The target is an HTH araC/xylS-type domain-containing protein from Actinomycetes.

Target sequence: MGHLPARRPAALDRLAERAGLSSRSLARRFTEQLGTSPGKWLLRQRLDAARVMLEQTDLPVETIATRVGLTSAVNLRRRFRAYLGTTPGAYRRTFGQP

Starting antibody Fv, numbered sequentially along each chain: VH: QVQLQESGPGLVAPSQSLSITCTVSGFSLTRYAVNWVRQPPGKGLEWLGMIRRRGTTSYNSALKSRLSISKDNSKSQVFLKMNSLHTDDTARYYCARSDDTGFDYWGQGTTLTVSS VL: DIVLTQSPASLSASVGETVTITCRASGNKDIEIAWYQQKQGKSPQLLVYYTDRLADGVPSRFSGSGSGTQYSLKINSLQPEDFGSYYCQHASGSDPTFGGGTKLEIK

Folding the sequences together gives this model.
Amino acid sequence: MGHLPARRPAALDRLAERAGLSSRSLARRFTEQLGTSPGKWLLRQRLDAARVMLEQTDLPVETIATRVGLTSAVNLRRRFRAYLGTTPGAYRRTFGQP
Amino acid sequence: QVQLQESGPGLVAPSQSLSITCTVSGFSLTRYAVNWVRQPPGKGLEWLGMIRRRGTTSYNSALKSRLSISKDNSKSQVFLKMNSLHTDDTARYYCARSDDTGFDYWGQGTTLTVSS
Amino acid sequence: DIVLTQSPASLSASVGETVTITCRASGNKDIEIAWYQQKQGKSPQLLVYYTDRLADGVPSRFSGSGSGTQYSLKINSLQPEDFGSYYCQHASGSDPTFGGGTKLEIK
Repeated sequence: MGHLPARRPAALDRLAERAGLSSRSLARRFTEQLGTSPGKWLLRQRLDAARVMLEQTDLPVETIATRVGLTSAVNLRRRFRAYLGTTPGAYRRTFGQP
Repeated sequence: QVQLQESGPGLVAPSQSLSITCTVSGFSLTRYAVNWVRQPPGKGLEWLGMIRRRGTTSYNSALKSRLSISKDNSKSQVFLKMNSLHTDDTARYYCARSDDTGFDYWGQGTTLTVSS
Repeated sequence: DIVLTQSPASLSASVGETVTITCRASGNKDIEIAWYQQKQGKSPQLLVYYTDRLADGVPSRFSGSGSGTQYSLKINSLQPEDFGSYYCQHASGSDPTFGGGTKLEIK
């Protein structure tokens, strides 16, 4: 799995290309092997990366969003809340390393 | 219960340096950022800079060469230093707590007058 | 850096009226806006964060909205205690800058 850029849906096309598969074939293999779609899996990876950056850095939420491949702080907050039930700021206050 | 309080010299001559201390209580400087904001008489708010929970800083780009922000977590104090003062630096200076939700608690502010 | 342009710079209104203050952001992406009220001689107080969420204890007659480059604070049914200055702020960036302010005066 090397480095999937945590940015855009195009990351899935690059993964499929490196594996020699169409995007549809990749999605089928994800469903068969992992029980999830490549898109949902990629979003999960991006949110996990954001969580780690919130814990380990002082980076602003807007910067984190860009670095993990979400389009904005607005998008990161919406996805993060759905994923963890809390905001990035509240998460950082609780779990952030000093 | 959350409080911030600024203390500073009040009156300073041009070309000298300013040092203002923000003393906080009710929260930890290891959990929240603190910002400095000034307001010249009759004018709007100008953000000066901040120090984040892990000690990183950011500054207003127009003022960066003259500003330094530091803190002492154990004393619950944040420090603003500004060099090469001008009369245009006359303002009320505030410290304010922030996280992802904006600046939720502010001190009362302390007035700095720069006059020869 | 994002530049915030508030309008109007000042406005007069009567108790009971509804007013809207606008904040326009430079650039072309969605951002998060906070709104502050500052009464004469007092420190600013947070009213709205994340563009449209009321801070604790803020009356429901205040509301924030917007996306992209246009953001607004609306105050329904003005009360005597609502007169003062209002500021928007780009709250989520590394340079949390303020708009120029709007002074709301009693007519």

Nothing here was measured: all structures and effects on binding come from computational prediction.

## Variant 1: VH R54T/D100W

In CDR-H2, VH R54 hydrogen-bonds to the backbone of target Q56, Q97 and P98, and its own backbone bonds to target D58. In CDR-H3, VH D100 forms a salt bridge with target R77 and rests against V61 and G89. With both replaced, the design is a much poorer predicted binder and has no reliable pose. Threonine lacks arginine's reach, and tryptophan puts bulk in place of a paired charge, so either edit could be responsible.

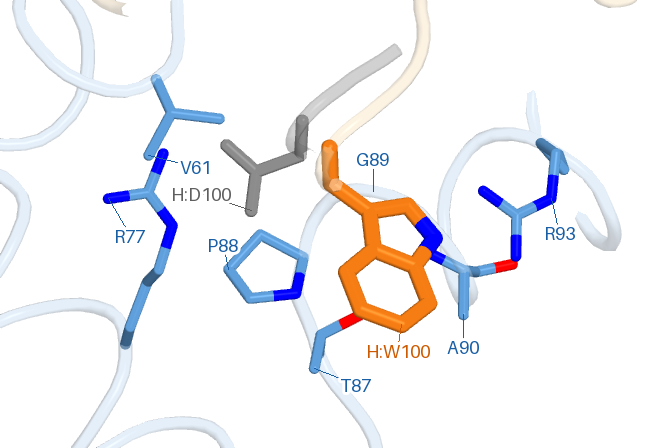
VH D100W laid onto the parent's pose near target V61, R77 and G89, with the old side chain gray, the new one orange and target residues blue. Only one of the repeated predictions is pictured each time, with dashes for its possible hydrogen bonds; the description keeps to bonds found in a majority of the models.

## Variant 2: VH G55D/VL E32W/VL G93A

The backbone of VH G55 bonds to target D58, VL E32 pairs with target R77 and lies against V74, and VL G93 only grazes target P60 and E62. A far poorer predicted binder results, with no dependable placement on the target. Removing an acid from R77 and adding one beside D58 are both plausible causes.

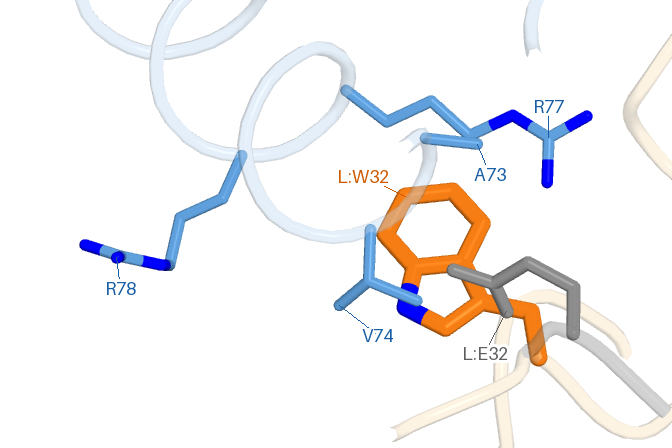
VL E32W beside target A73, V74, R77 and R78.

## Variant 3: VL G93P

This edit changes only the CDR-L3 glycine that skims target P60 and E62. The variant is a much poorer predicted binder, and its pose is unresolved. Since glycine contributes so little contact, the cause probably lies in the backbone, which proline stiffens and deprives of an amide hydrogen.

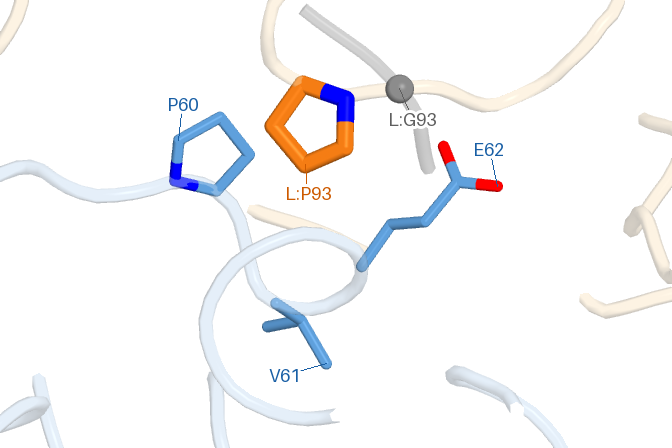
VL G93P laid onto the parent's pose beside target P60, V61 and E62.

## Variant 4: VH R31E/VL D30E

VH R31 lies against target R93 and bonds to its backbone, while VL D30 is in marginal contact with target S72 and V74. The pair makes neither a better nor a poorer predicted binder, and is not kept. The longer VL E30 settles against V74, but VH E31 scarcely reaches R93 despite its complementary charge. VH R53 also trades its backbone bonds to target L54, T57 and Q97 for a bond to G96. Gains and losses may cancel.

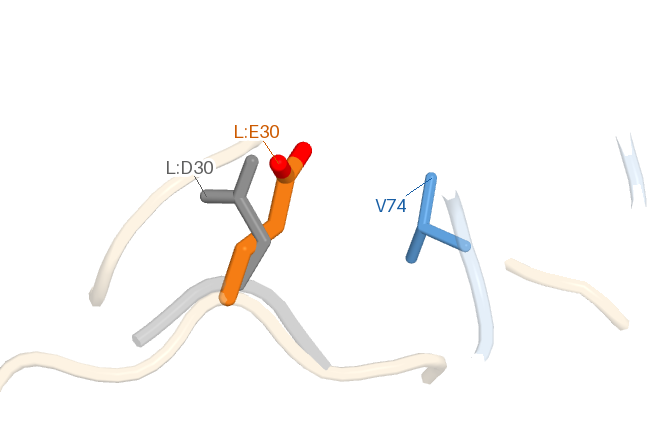
VL D30E next to target V74.

## Variant 5: VL D30E/E32D

Two CDR-L1 acids exchange lengths: VL D30, at the fringe of target S72 and V74, and VL E32, which contacts V74 and pairs with R77. This is a better predicted binder and becomes the parent sequence. VL E30 now hydrogen-bonds to S72 and lies against V74, while VL D32 keeps the salt bridge and the V74 contact. VH D100 no longer presses against R77. The new lengths seem to suit the distances to the target, although neither edit is tested alone.

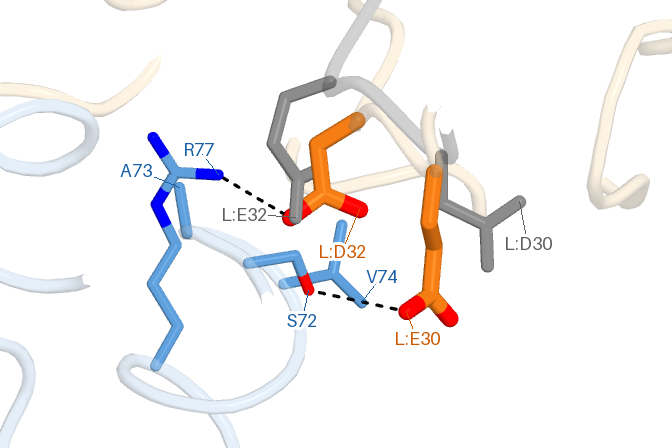
VL D30E/E32D with target S72, A73, V74 and R77.

## Variant 6: VH R54I

Here the only edit is to the arginine that bonds to the backbone of target Q56, D58, Q97 and P98. Isoleucine gives a far poorer predicted binder. It merely rests against D58, and a new bond from VH R31 to target G96 does not compensate. A branched hydrocarbon cannot replace arginine's side-chain bonds, and the loss of the main-chain bond to D58 suggests that it also unsettles the loop.

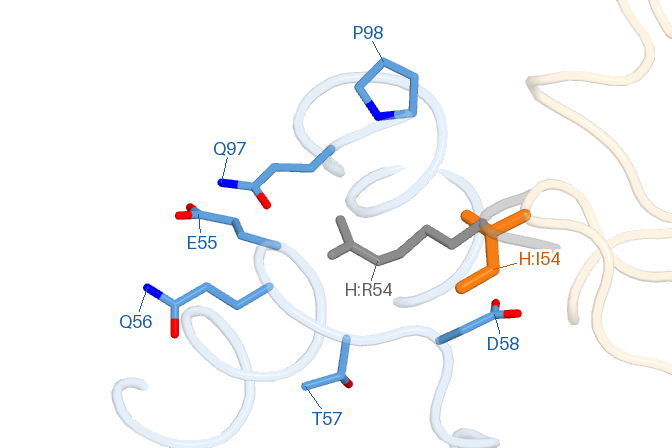
VH R54I among target E55 to D58, Q97 and P98.

## Variant 7: VH T56Y/VL D32P

VH T56 bonds to target D58 through both side chain and backbone, and VL D32 pairs with target R77. The edited design is a much poorer predicted binder, for which no clear pose emerges. Tyrosine may be too large for threonine's close approach to D58, while proline removes a charge and constrains CDR-L1.

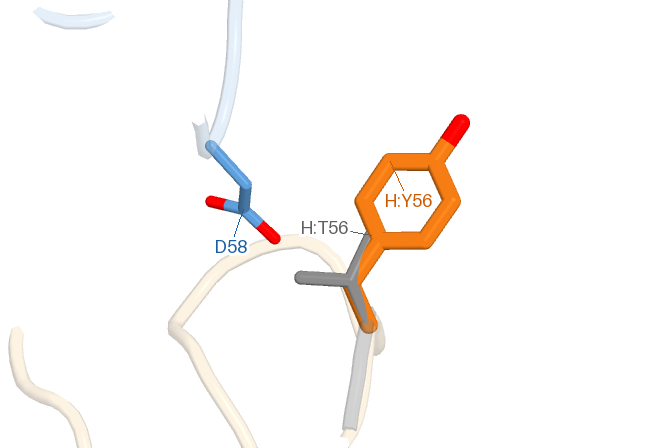
VH T56Y laid onto the parent's pose at target D58.

## Variant 8: VH R54N/VL E30V

VH R54 spans the target's D58 loop and C-terminal tail, and VL E30 bonds to target S72 beside V74. Changing them yields a far poorer predicted binder with an uncertain pose. Asparagine is polar but probably too short to reach as arginine does, and valine's side chain cannot hydrogen-bond to S72.

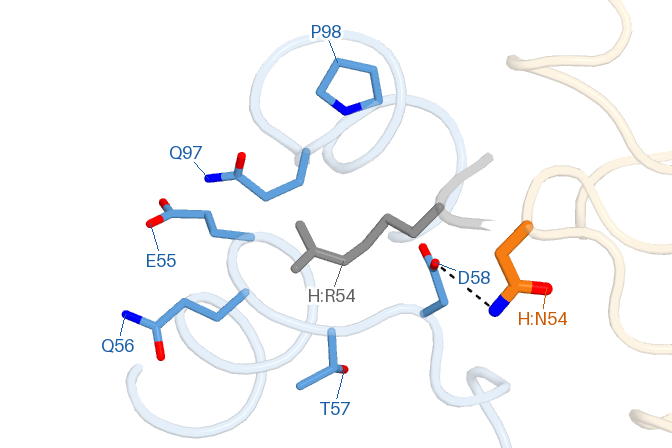
VH R54N with target E55 to D58, Q97 and P98.

## Variant 9: VH G55N/VL D32T/VL G93I

In the parent sequence, VH G55 makes a backbone bond to target D58, VL D32 pairs with target R77, and VL G93 brushes target P60 and E62. This variant is a much poorer predicted binder, lacking a reliable pose. Threonine cannot form the salt bridge, though replacing two flexible glycines could matter as much.

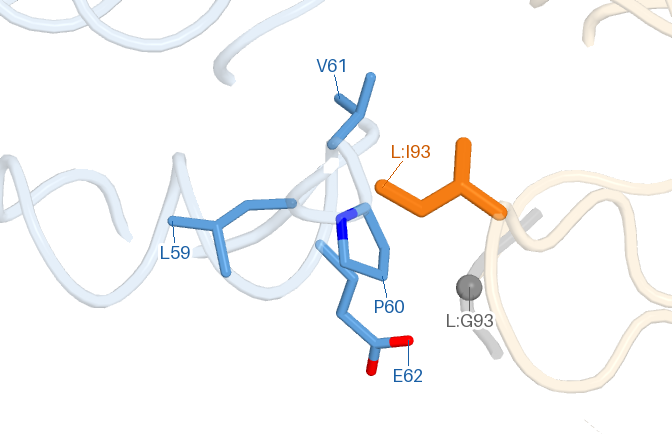
VL G93I laid onto the parent's pose along target L59 to E62.

## Variant 10: VH R52G/VL D32P/VL G93N

VH R52 leans on target D58, VL D32 contacts target V74 and R77, and VL G93 sits at the edge of target P60 and E62. The combination is a far poorer predicted binder and cannot be placed with any certainty. As in variants 2, 7 and 9, VL position 32 has lost its acid, a suggestive pattern even though other edits always accompany that loss.

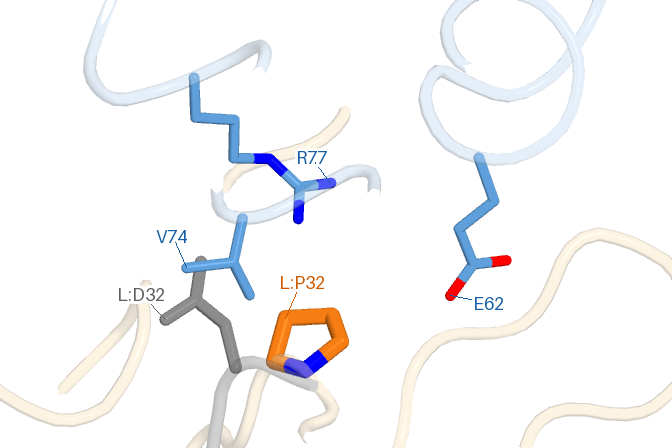
VL D32P near target E62, V74 and R77.

## Variant 11: VH R52T/VH R54G/VL G93E

VH R52 and R54 both contact target D58, with R54 also bonding to the tail, whereas VL G93 hardly engages target P60 and E62. The variant is about as good a predicted binder as the parent sequence, which is retained.

VH T52 hydrogen-bonds to D58, VH G54 preserves the backbone bond that isoleucine lost, and VH R53 gains a salt bridge to D58. VL E93 lies against target P60 and V61 and bonds to the V61 backbone. These gains may offset the loss of R54's side chain and of some backbone bonds from VH R53 and G55. Arginine at VH 54 is therefore dispensable in at least one setting.

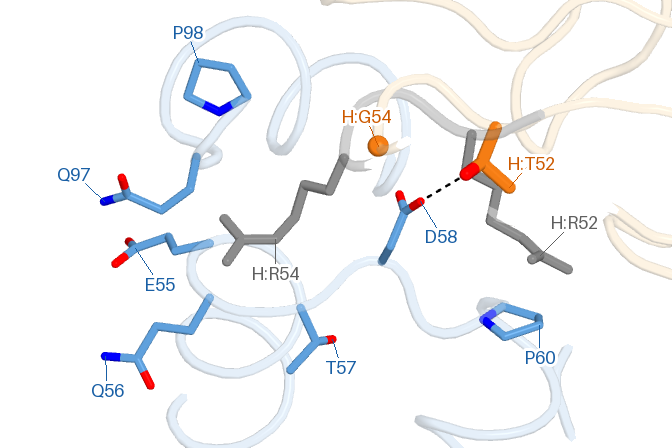
VH R52T/R54G with target E55 to D58, P60, Q97 and P98.

## Variant 12: VH R52L/VL D32E/VL G93E

The edits replace VH R52 against target D58, VL D32 at target R77, and VL G93 near target P60 and E62. They produce a much poorer predicted binder with no settled pose. Each VL glutamate has been accommodated before, so suspicion falls on the hydrophobic leucine beside D58, although a poor fit among the edits is also possible.

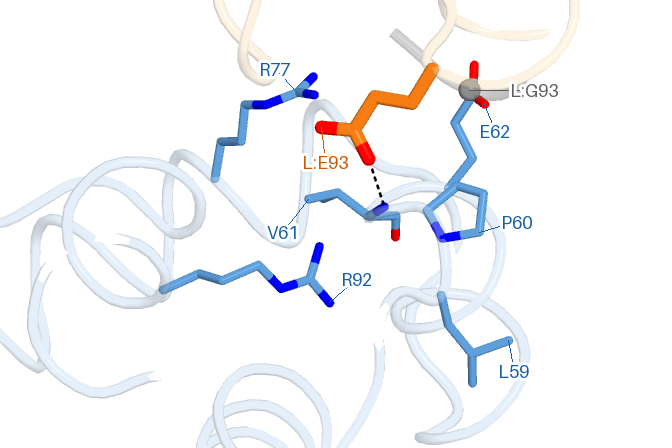
VL G93E near target L59 to E62, R77 and R92.

## Variant 13: VL G93E

Glutamate alone now replaces the glycine that grazes target P60 and E62. The result is a better predicted binder, adopted as the parent sequence. VL E93 lies against P60 and V61, bonds to the V61 backbone and forms a salt bridge with target R92, while its own backbone bonds to E62. Nearby, VL S92 bonds to target E62 and the backbone of VL A91 to target R77, though VL K29 loses its salt bridge to E62. Anchoring CDR-L3 in this way apparently outweighs placing an acid close to E62.

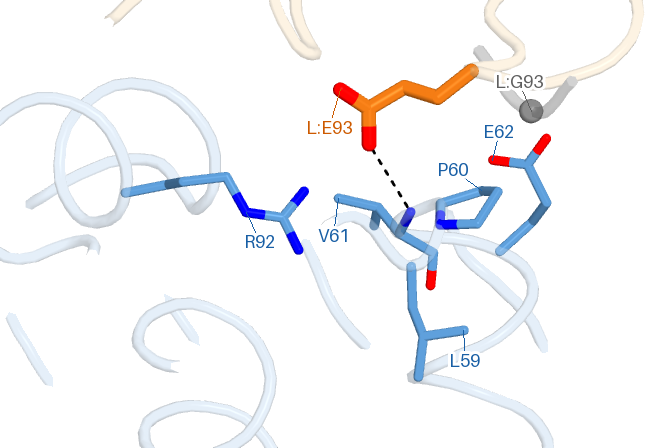
VL G93E with target L59 to E62 and R92.

## Variant 14: VL A91Q

VL A91 bonds to target R77 through its backbone. With glutamine there, the design is an essentially unchanged predicted binder, and the parent sequence stands. The bond persists, as is reasonable for a main-chain contact. Added contacts of VH R31 with target R93 and VH T101 with target T87 bring no evident benefit.

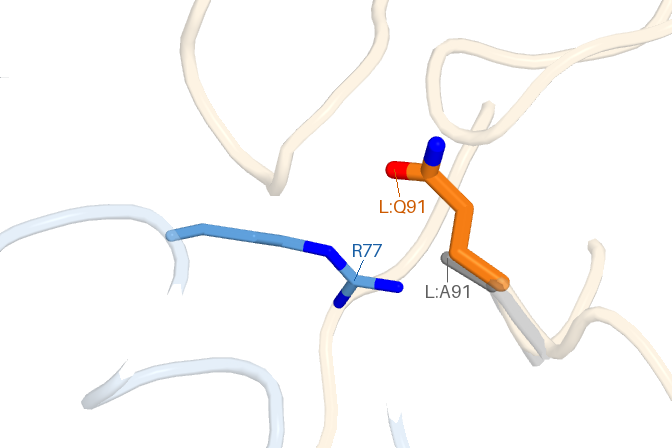
VL A91Q beside target R77.

## Variant 15: VH D99Y/D100L

These CDR-H3 acids form salt bridges, VH D99 with target R93 and VH D100 with target R77, and also contact target G89 and V61 respectively. Without them the design is a far poorer predicted binder, and its position on the target is indeterminate. Larger, uncharged side chains probably suit this arginine-rich surface badly, in keeping with variant 1.

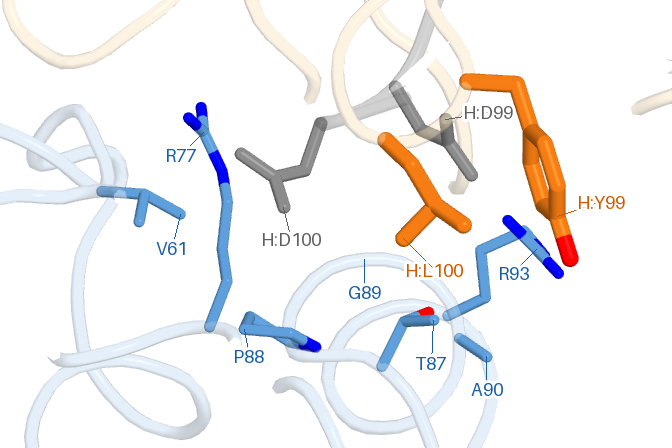
VH D99Y/D100L laid onto the parent's pose near target V61, R77, G89 and R93.

## Variant 16: VL I33V

VL I33, in CDR-L1, has no persistent contact with the target. Shortening it leaves a comparable predicted binder, and the edit is dropped. Valine likewise stays clear of the target and presumably supports the loop much as isoleucine does.

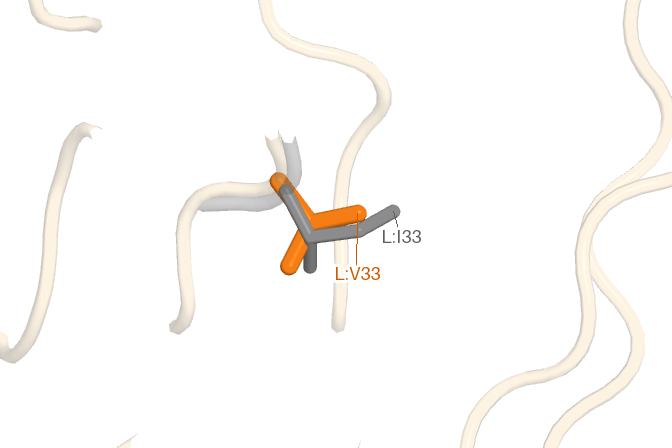
VL I33V, with no target residue near enough to draw.

## Variant 17: VH T56N/VL R53D

VH T56 is hydrogen-bonded to target D58, while VL R53 in CDR-L2 sits near the like-charged target R81. The variant is a poorer predicted binder. VL D53 does form a salt bridge with R81, and VH R53 gains one with D58, but VH N56 almost loses touch with D58. The bond from VH G55 to D58 and the pairing of VL E93 with target R92 also disappear. The disturbed contacts seem to be worth more than the new charge pairs.

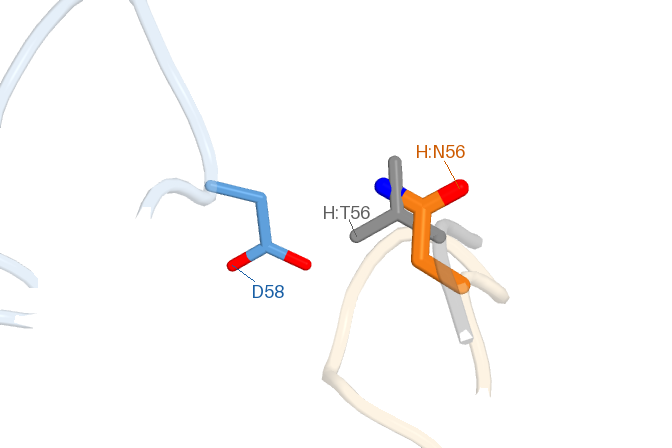
VH T56N at target D58.

## Variant 18: VH Y32L/VH G55R/VL A91Q

VH Y32 lies against target R93 and hydrogen-bonds to it. VH G55 and VL A91 use their backbones to bond to target D58 and R77 respectively. Together the edits give a better predicted binder, and all are kept.

VH L32 retains the contact with R93 without the hydrogen bond, and VH R55 and VL Q91 preserve the backbone bonds. VH R31 and R53 gain bonds to the backbone of target T94 and E55 respectively, while VH R54 loses its bond to target Q56 and VH R97 comes near the like-charged R93. These contacts do not clearly explain the gain. VL A91Q was neutral alone, which points to the VH edits or to the combination.

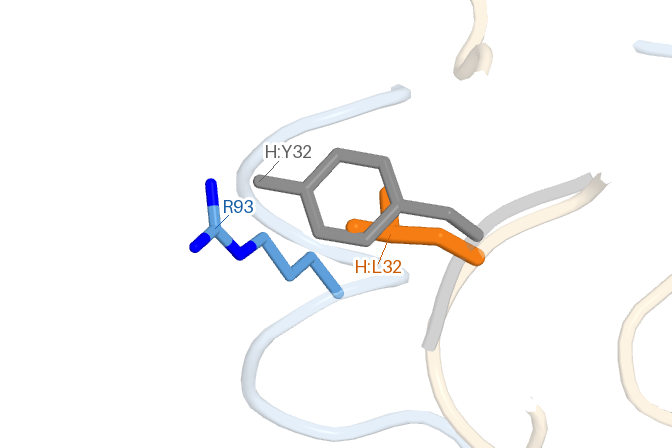
VH Y32L against target R93.

## The resulting design and the target's preferences

Variant 18 is the best design overall and a far better predicted binder than the starting Fv. It carries VH Y32L/G55R and VL D30E/E32D/A91Q/G93E.

Final sequence: VH: QVQLQESGPGLVAPSQSLSITCTVSGFSLTRLAVNWVRQPPGKGLEWLGMIRRRRTTSYNSALKSRLSISKDNSKSQVFLKMNSLHTDDTARYYCARSDDTGFDYWGQGTTLTVSS VL: DIVLTQSPASLSASVGETVTITCRASGNKEIDIAWYQQKQGKSPQLLVYYTDRLADGVPSRFSGSGSGTQYSLKINSLQPEDFGSYYCQHQSESDPTFGGGTKLEIK

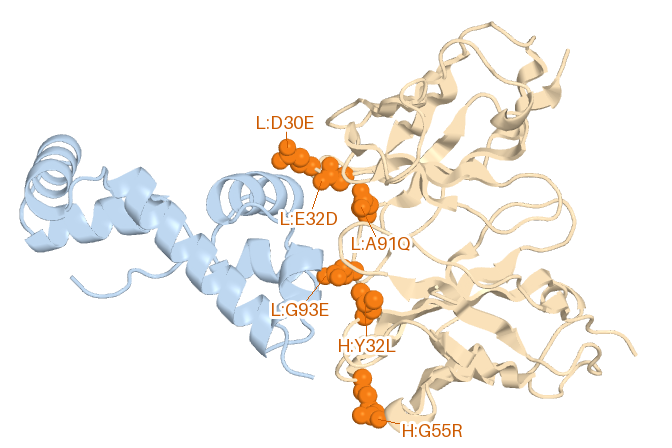
The final complex, with the target pale blue, the binder pale orange and side chains that differ from the start as orange spheres.

The predictions favor acids directed at the target's arginines. Aspartates at VH 100 and VL 32 flank target R77, and glutamate at VL 93 reaches target R92 while anchoring CDR-L3 along P60 to E62. That glutamate is the only edit shown to help on its own. Glutamate at VL 30 suits target S72 and V74.

Around target D58 and the tail, the predictions favor hydrogen bonding: a small hydroxyl side chain at VH 56, an undisturbed backbone from VH 54 to 56, and long arginines at VH 31, 53 and 54 reaching the target's main chain. VH 32, 55 and VL 91 accept quite different side chains in the final combination.

The clearest things to avoid are proline at VL 93 and isoleucine at VH 54. Removing the acids facing R77 or replacing VH T56 also looks unfavorable, although that evidence comes from combined edits. A new salt bridge at target R81 is not predicted to make up for a loosened hold on D58.